Variants of a minibinder against PxpA

The target is the bacterial 5-oxoprolinase subunit PxpA: MTIDLNCDMGEETGVDDEALMPLFTSVNIACGGHAGNEASMRRTVALALRHGVAIGAHPGYPDRENFGRAVLPMEHGEVEQTVFEQVRALARIAPLRHVKPHGALYNVAARDPGVAEAIARGVRRAAGSVTLVGLAKSVMLHAWRSLGFPVASEAFADRRYESDGTLRSRVHADALIVDPAEAASHALMLIRGGADTLCIHGDTPGSASIAAAVRERLMRDGVRIAPLQRGDRW

The starting binder is: MSEEQEVLIDRILLALRFLGDDEEDFGEVASSLTDRLTPEAREKLKEVYGVYVNENGEMKATDPEKALEKFDQ

Folding the sequences together gives this model.
């Protein structure tokens, strides 16, 4: 069994990307929509290369004020264009291996195949058919596969799930899993459920301890931890 | 020379390709990775790819276009 560990970075939110980078096998770098700029992208790319971490773009709605967490009323052609621009900005300065949409754009695409397809068109124009990371068991993965993209199904090691497979809303006190041992047991269950990549959020309390515990438990249980897209040496 | 050492060389060359030879970004990455190279691997990096530490301690690329031919295809 093989799993990727991913984290969103280059967002300049006070999270210590340098401390976190060596704990992950892939990174999703903010590329100018919800956060980030050329300088932050270059620093984050350099950090990923230092640690051999696979690099992906993290495009979102172009809304810094709301950190890409509000749905913008964009036509599919506008979604395609902003994803193209954001992914291209990172692809020019990084050996890009994947794309994971950010925030509201991710959530809308997970339930709207038209938006998922618009994202894929933008990615293809910018970087070709790189791996697209999306919510496990969602329509976005089906849409991307039918367009000929490799996909990675994502689950969240630091989030509690409802019985219907959705994430527990952050309005609940127990929406986050912050205990490292609980997160590690959760990670094993998610991998057995078919996840290709596990996300741990850098802003989750104790995120470094959670990531370390997940790594230790997976290695002890014989799960191989490796980056997405294992074709190139790093 | 080991596969691990080859991977480190490849990462240095990727940094050159994508970040350029800028001292702030490329120099920091290349210096950090070069510190992990054996003397044999450093010699290959210099002789084959022209990437080395100069007399002032700065990472340099003699012929970036030639070094980057490795990624042409």
């Amino acid at each position: 069994m093989t799993i990727d560990l991913n984290c969103d970075m280059g967002e300049e939110t006070g999270v210590d990307d340098e401390a976190l980078m060596p704990l992950f096998t892939s990174v999703n770098i903010a590329c100018g929509g919800h956060a980030g700029n050329e300088a932050s992208m270059r620093r984050t790319v350099a950090l990923a290369l230092r640690h051999g971490v696979a690099i992906g773009a993290h495009p979102g709605y172009p809304d810094r004020e709301n950190f890409g967490r509000a749905v913008l009323p964009m036509e599919h052609g506008e979604v395609e264009q902003t994803v193209f621009e954001q992914v291209r900005a990172l692809a020019r300065i990084a050996p890009l291996r994947h794309v994971k949409p950010h925030g509201a754009l991710y959530n809308v695409a997970a339930r709207d195949p038209g938006v998922a397809e618009a994202i894929a068109r933008g990615v293809r124009r910018a970087a070709g058919s790189v791996t697209l990371v999306g919510l496990a068991k969602s329509v976005m993965l089906h849409a991307w596969r039918s367009l000929g993209f490799p996909v990675a199904s994502e689950a969240f090691a630091d989030r509690r799930y409802e019985s219907d497979g959705t994430l527990r809303s952050r309005v609940h006190a127990d929406a986050l899993i912050v205990d490292p041992a609980e997160a590690a047991s959760h990670a094993l269950m998610l991998i057995r459920g078919g996840a290709d990549t596990l996300c741990i959020h850098g802003d989750t309390p104790g995120s470094a301890s959670i990531a370390a515990a997940v790594r230790e438990r997976l290695m002890r249980d014989g799960v191989r931890i490796a980056p997405l897209q294992r074709g190139d040496r790093w | 020379m080991s596969e691990e050492q080859e991977v480190l060389i490849d990462r240095i060359l990727l940094a050159l390709r994508f970040l350029g030879d800028d001292e702030e970004d490329f120099g920091e990455v290349a210096s950090s990775l070069t510190d992990r190279l054996t003397p044999e691997a450093r010699e290959k990096l210099k002789e084959v790819y022209g990437v080395y530490v100069n007399e002032n301690g700065e990472m340099k690329a003699t012929d970036p276009e030639k070094a980057l031919e490795k990624f042409d295809q």

Nothing here has been measured; all structures and effects on binding are predictions.

The first trial changes binder arginine 11 to glutamine and leucine 19 to tyrosine, both in helix 1. Arg11 hydrogen-bonds to the backbone of target Leu49 and Arg50 and rests on Gly52, while Leu19 lies against target Val45 and Ala46 and bonds through its backbone to Arg42. The predicted effect on binding, judged against the start, is a large reduction. No reliable bound arrangement emerges, and the blame cannot be divided between the swaps.

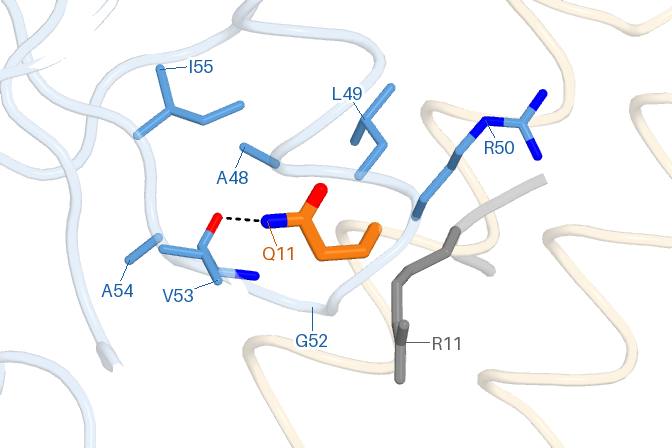
Arginine 11 (gray) to glutamine (orange), with target residues including Leu49, Arg50 and Gly52 in blue. Each close-up shows one of several predicted models, with close polar atoms joined by dashes; some don't hold up in repeat predictions, and the text doesn't count them.

Next, binder leucine 33, which leans on target Arg50 from helix 2, goes to aspartate. With this swap, the target is expected to find the binder a far looser partner. The complex is too uncertain to read, but an opposite charge near Arg50 apparently cannot replace leucine's packing.

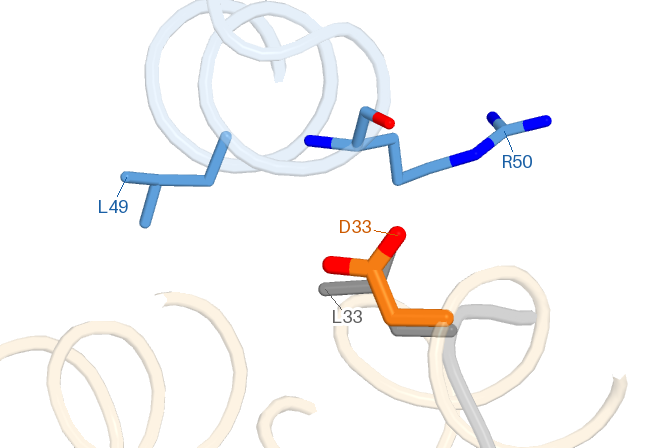
Leucine 33 to aspartate, overlaid on the earlier pose, beside target Leu49 and Arg50.

Binder arginine 11 to glycine removes the side chain that reaches the target backbone at Leu49 and Arg50. Under this variant, the modelled interaction is strongly disfavoured. The binder finds no convincing placement, probably for want of those hydrogen bonds, though glycine may also loosen the helix.

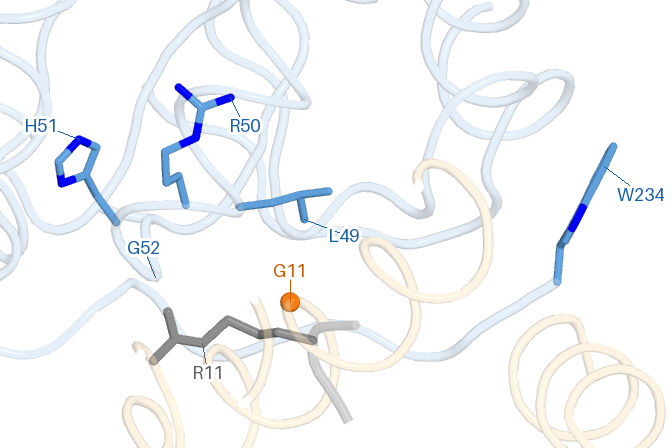
Arginine 11 to glycine, near target Leu49, Arg50 and Gly52.

The fourth trial pairs binder phenylalanine 18 to aspartate with arginine 36 to aspartate. Phe18, in helix 1, covers target Ile93, Ala94 and Pro95; Arg36, in helix 2, only grazes target Arg50. The computed outcome is a large loss of binding, with no dependable structure. Putting a charge on that nonpolar patch is a plausible cause, but neither swap is tested alone.

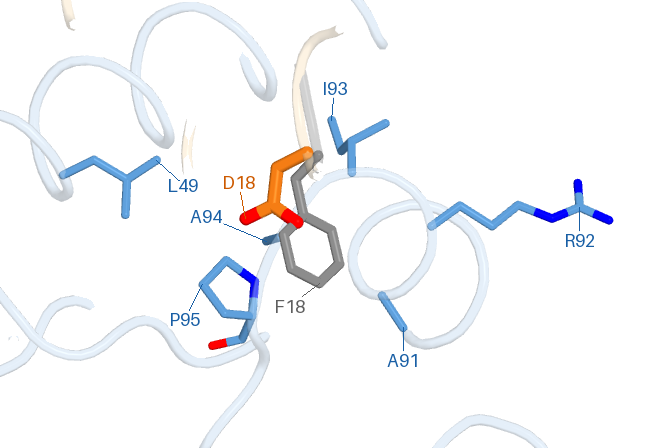
Phenylalanine 18 to aspartate, overlaid on the earlier pose, with target Ile93, Ala94 and Pro95.

Binder leucine 19 to alanine shortens the side chain lying on target Val45 and Ala46. The predicted effect is a steep reduction in binding. The new contacts are uncertain, but a methyl group presumably covers too little of this hydrophobic surface.

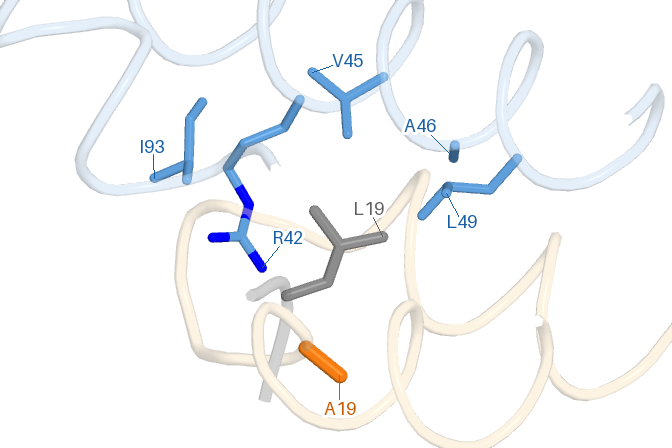
Leucine 19 to alanine, overlaid on the earlier pose, with target Arg42, Val45 and Ala46.

Still on the starting binder, valine 7 to glutamine replaces a helix 1 residue that touches target Arg233. If this swap is made, the target is predicted to find the binder a tighter partner, and it becomes the working design. Gln7 has no lasting target contact. Binder Leu14 gains target Pro95 and binder Asp21 forms a salt bridge with target Arg42, which loses its bond to the Leu19 backbone. Target Arg233 parts from both its salt-bridge partner, binder Asp10, and the like charge of binder Lys70. The benefit may come from this wider resettling.

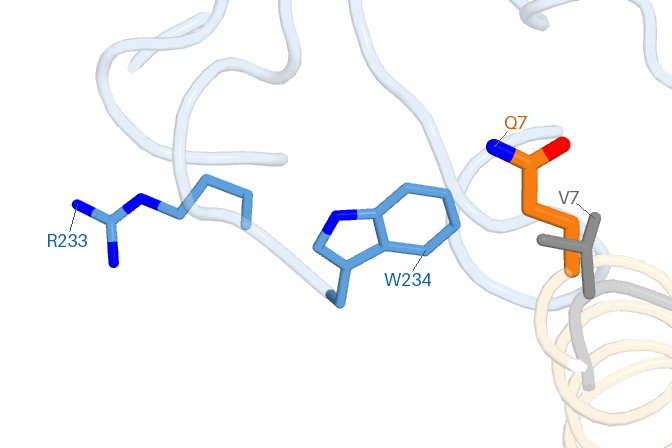
Valine 7 to glutamine, near target Arg233 and Trp234.

The seventh trial combines binder arginine 11 to alanine with phenylalanine 18 to serine, altering the contacts with the target's Leu49 and Arg50 backbone and its Ile93 to Pro95 patch. Under this variant, the computed interaction is heavily disfavoured. Ala11 merely brushes target Leu49, while Ser18 touches target Ala94 and hydrogen-bonds to the Ile93 backbone. That bond seems poor compensation for losing both large side chains.

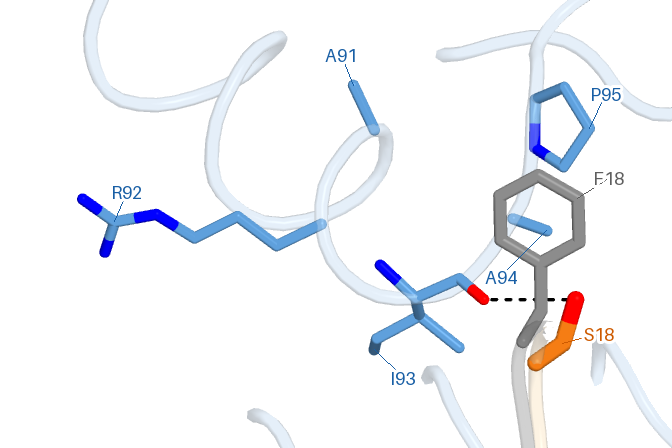
Phenylalanine 18 to serine, with target Ile93, Ala94 and Pro95.

Binder leucine 33 to arginine revisits the residue resting on target Arg50. The predicted outcome is a large loss of binding, without a well-defined complex. Charge repulsion may contribute, but since aspartate also fares badly, lost nonpolar packing is the simpler shared explanation.

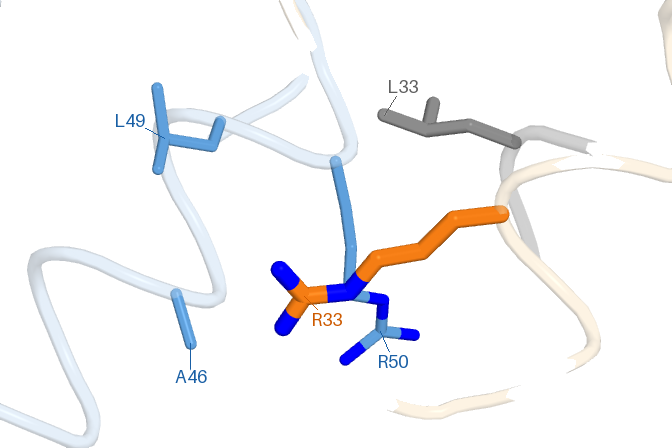
Leucine 33 to arginine, overlaid on the earlier pose, with target Ala46, Leu49 and Arg50.

In helix 2, binder aspartate 25 to leucine replaces a residue salt-bridged to target Arg42. The effect on modelled binding is a large improvement, and the swap joins the working design. Leu25 lies against target Arg42 and Ala46, while binder Arg17 comes near the like-charged target Arg233. Arginine has a hydrocarbon stem as well as a charged tip, and leucine probably uses that stem and Ala46 to extend the hydrophobic contact.

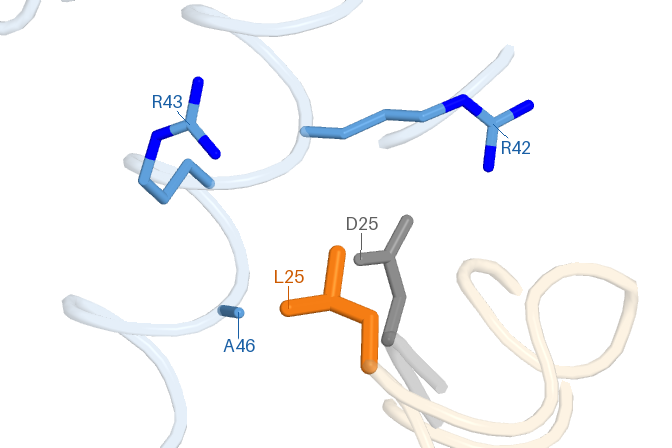
Aspartate 25 to leucine, with target Arg42, Arg43 and Ala46.

The tenth trial takes binder phenylalanine 18 to leucine and leucine 33 to tryptophan. Phe18 now spans target Arg92 through Pro95 and Trp234, and Leu33 still meets target Arg50. With both swaps, the target is expected to find the binder a much looser partner. No trustworthy placement results. Hydrophobicity alone appears insufficient, with size or shape mattering at one or both positions.

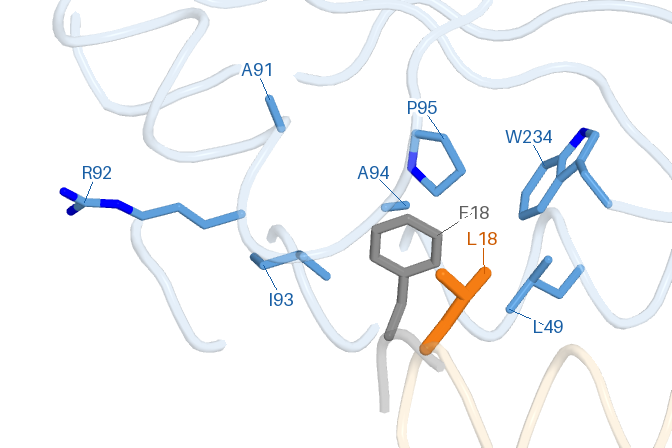
Phenylalanine 18 to leucine, with target Arg92 through Pro95 and Trp234.

Binder valine 53 to arginine, in the first strand, comes with threonine 62 to glutamate, in a loop. Neither old residue keeps contact with the target. Under this variant, the predicted interaction is favoured, and both swaps are carried forward. The new residues make no lasting contact either, so the interface does not explain the gain, and neither can take sole credit.

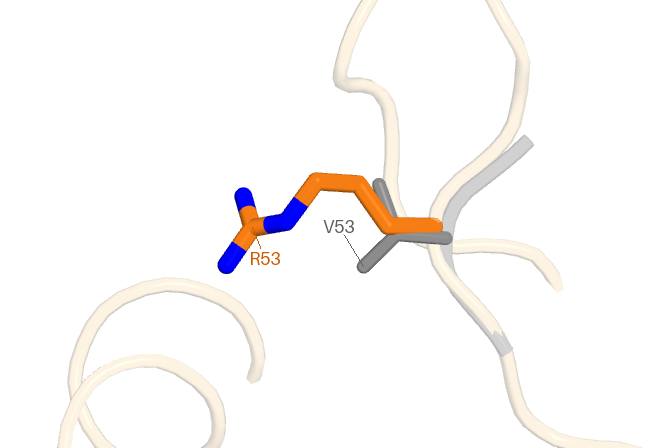
Valine 53 to arginine, with no target residue near enough to draw.

Binder phenylalanine 18 to asparagine exchanges the ring on target Arg92 through Pro95 and Trp234 for a small amide. The computed outcome is a large loss of binding. Asn18 touches only target Ile93, hydrogen-bonding to its backbone; binder Leu19 also loses target Val45, and binder Arg17 leaves target Arg233. The ring's broad coverage seems worth much more than a polar bond.

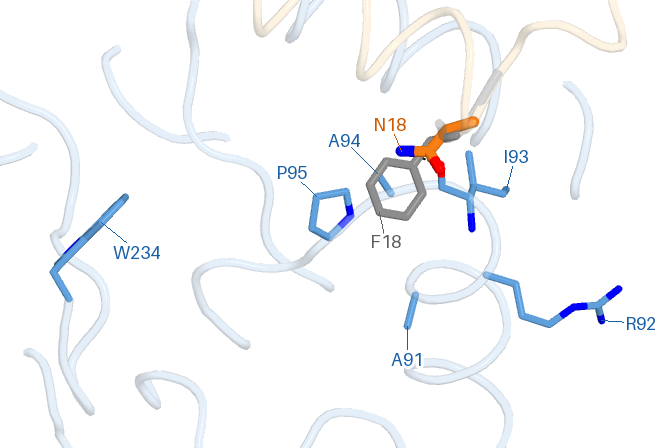
Phenylalanine 18 to asparagine, with target Ile93, Pro95 and Trp234.

Binder glycine 27 to asparagine adds a side chain at a helix 2 position with no regular target partner. The predicted effect on binding is neutral, and the working design stands. Asn27 finds no partner either, which likely explains the tolerance. Binder Val29 picks up target Leu49, while binder Arg36 drops a hydrogen bond to the target Arg50 backbone.

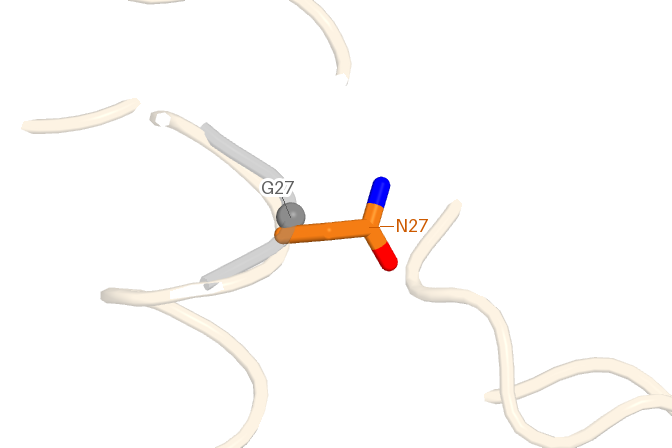
Glycine 27 to asparagine, with no target residue in drawing range.

Binder leucine 19 to glutamine puts a polar group where leucine meets target Arg42, Val45 and Ala46. If it is introduced, the target is predicted to find the binder a far looser partner. Gln19 holds no steady contact, and binder Phe18 shifts from target Arg92 and Ala94 onto leucine's former patch. Together with the alanine result, this suggests that Leu19's nonpolar bulk keeps helix 1 in register.

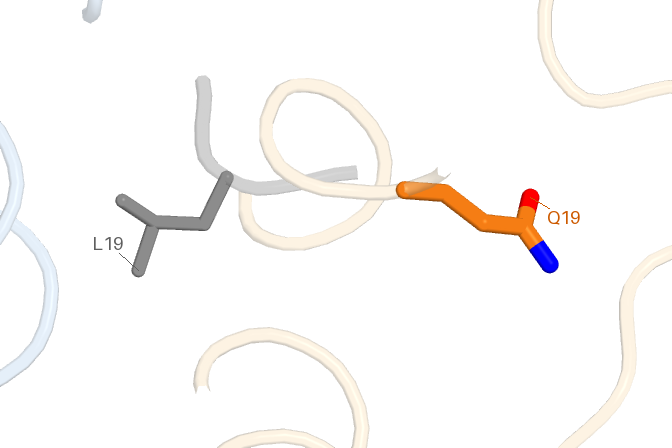
Leucine 19 to glutamine, with the old binder overlaid on the new pose and no target residue near enough to draw.

The fifteenth trial changes binder leucine 25 to aspartate and valine 29 to leucine, both in helix 2. Leu25 touches target Arg42 and Ala46, and Val29 touches target Ala46 and Arg50. Under this variant, the modelled interaction is strongly disfavoured. Asp25 only skims its neighbours, and Leu29 adds target Leu49 as binder Leu14 loses it. Binder Phe18 also loses target Trp234. Undoing the earlier gain at position 25 probably accounts for much of this, leaving Leu29's own effect unknown.

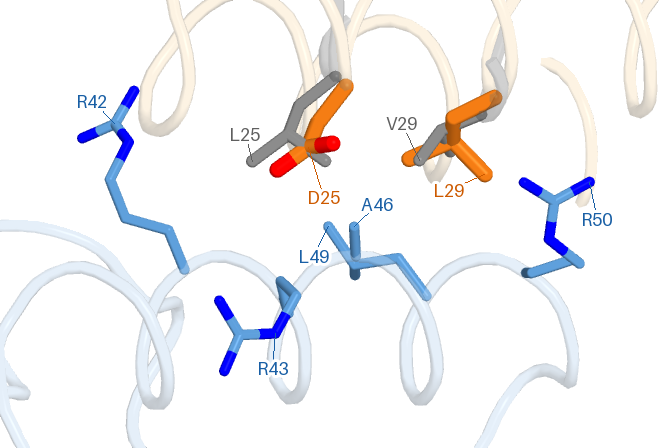
Leucine 25 to aspartate and valine 29 to leucine, with target Arg42, Ala46, Leu49 and Arg50.

Binder aspartate 21 to glutamate lengthens the loop residue salt-bridged to target Arg42. The predicted outcome is no real change in binding, and aspartate stays. Glu21 does not hold the bridge, binder Phe18 and Phe71 lose target Trp234, and binder Arg17 leaves target Arg233. The lost contacts may be minor, or offset by reduced repulsion.

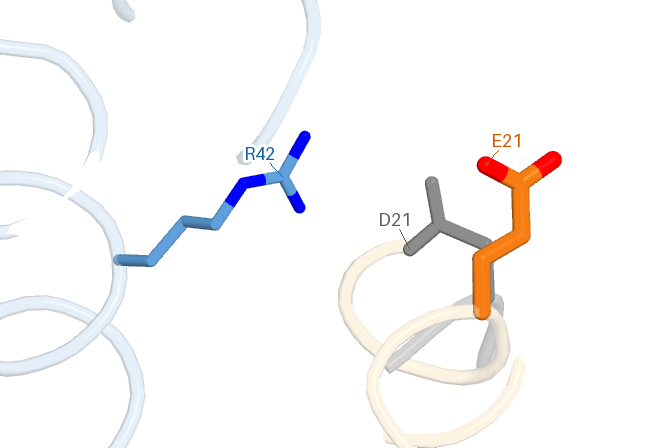
Aspartate 21 to glutamate, beside target Arg42.

Binder alanine 41 to glycine trims a helix 3 residue that has no persistent target contact. The computed effect on binding is neutral, and the swap is not kept. Gly41 likewise stays out of the interface, which is presumably why it matters little.

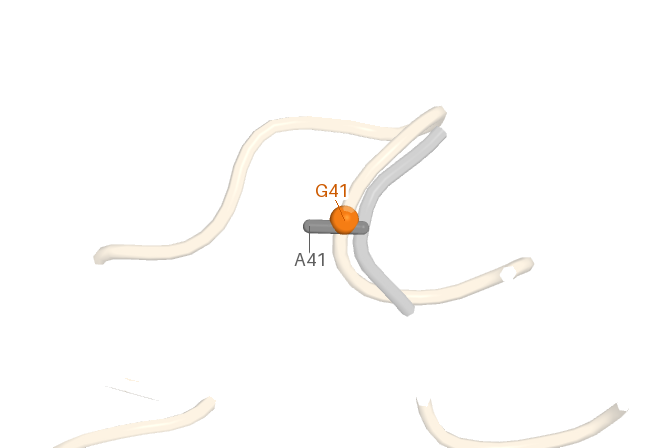
Alanine 41 to glycine, with no target residue close enough to show.

The best design overall carries valine 7 to glutamine, aspartate 25 to leucine, valine 53 to arginine and threonine 62 to glutamate. It is predicted to bind far better than the start, with a confidently modelled interface.

Its sequence is: MSEEQEQLIDRILLALRFLGDDEELFGEVASSLTDRLTPEAREKLKEVYGVYRNENGEMKAEDPEKALEKFDQ

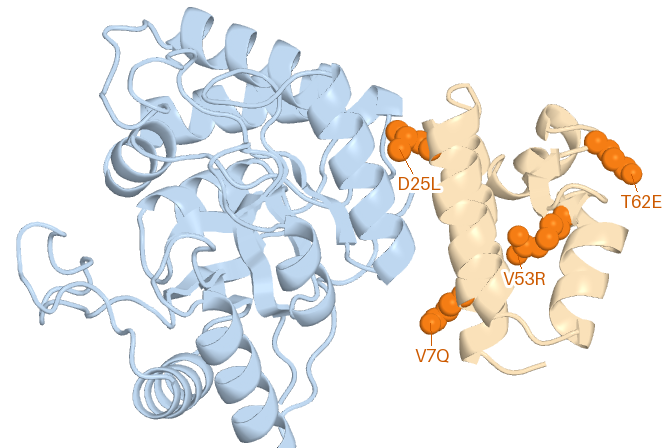
The whole final complex, with the target pale blue, the binder pale orange and side chains that differ from the start as orange spheres.

For this target, the predictions favour a largely hydrophobic face on binder helices 1 and 2, with a polar anchor. Position 11 wants arginine, reaching the target backbone at Leu49 and Arg50. Position 18 wants phenylalanine's broad ring over target Arg92 through Pro95 and Trp234, and position 19 wants leucine against target Val45 and Ala46. Leucine also does better than aspartate at positions 25 and 33, where target Arg42 and Arg50 seem to serve as packing surfaces. Binder Leu14 and Val29 fill out the face, though neither is varied alone. Gln7 and the Arg53 and Glu62 pair are favoured without steady contacts of their own. The predictions argue against shrinking positions 11, 18 or 19, making 18 or 19 polar, putting either charge at 33, and assuming that every target arginine is best met by an acid.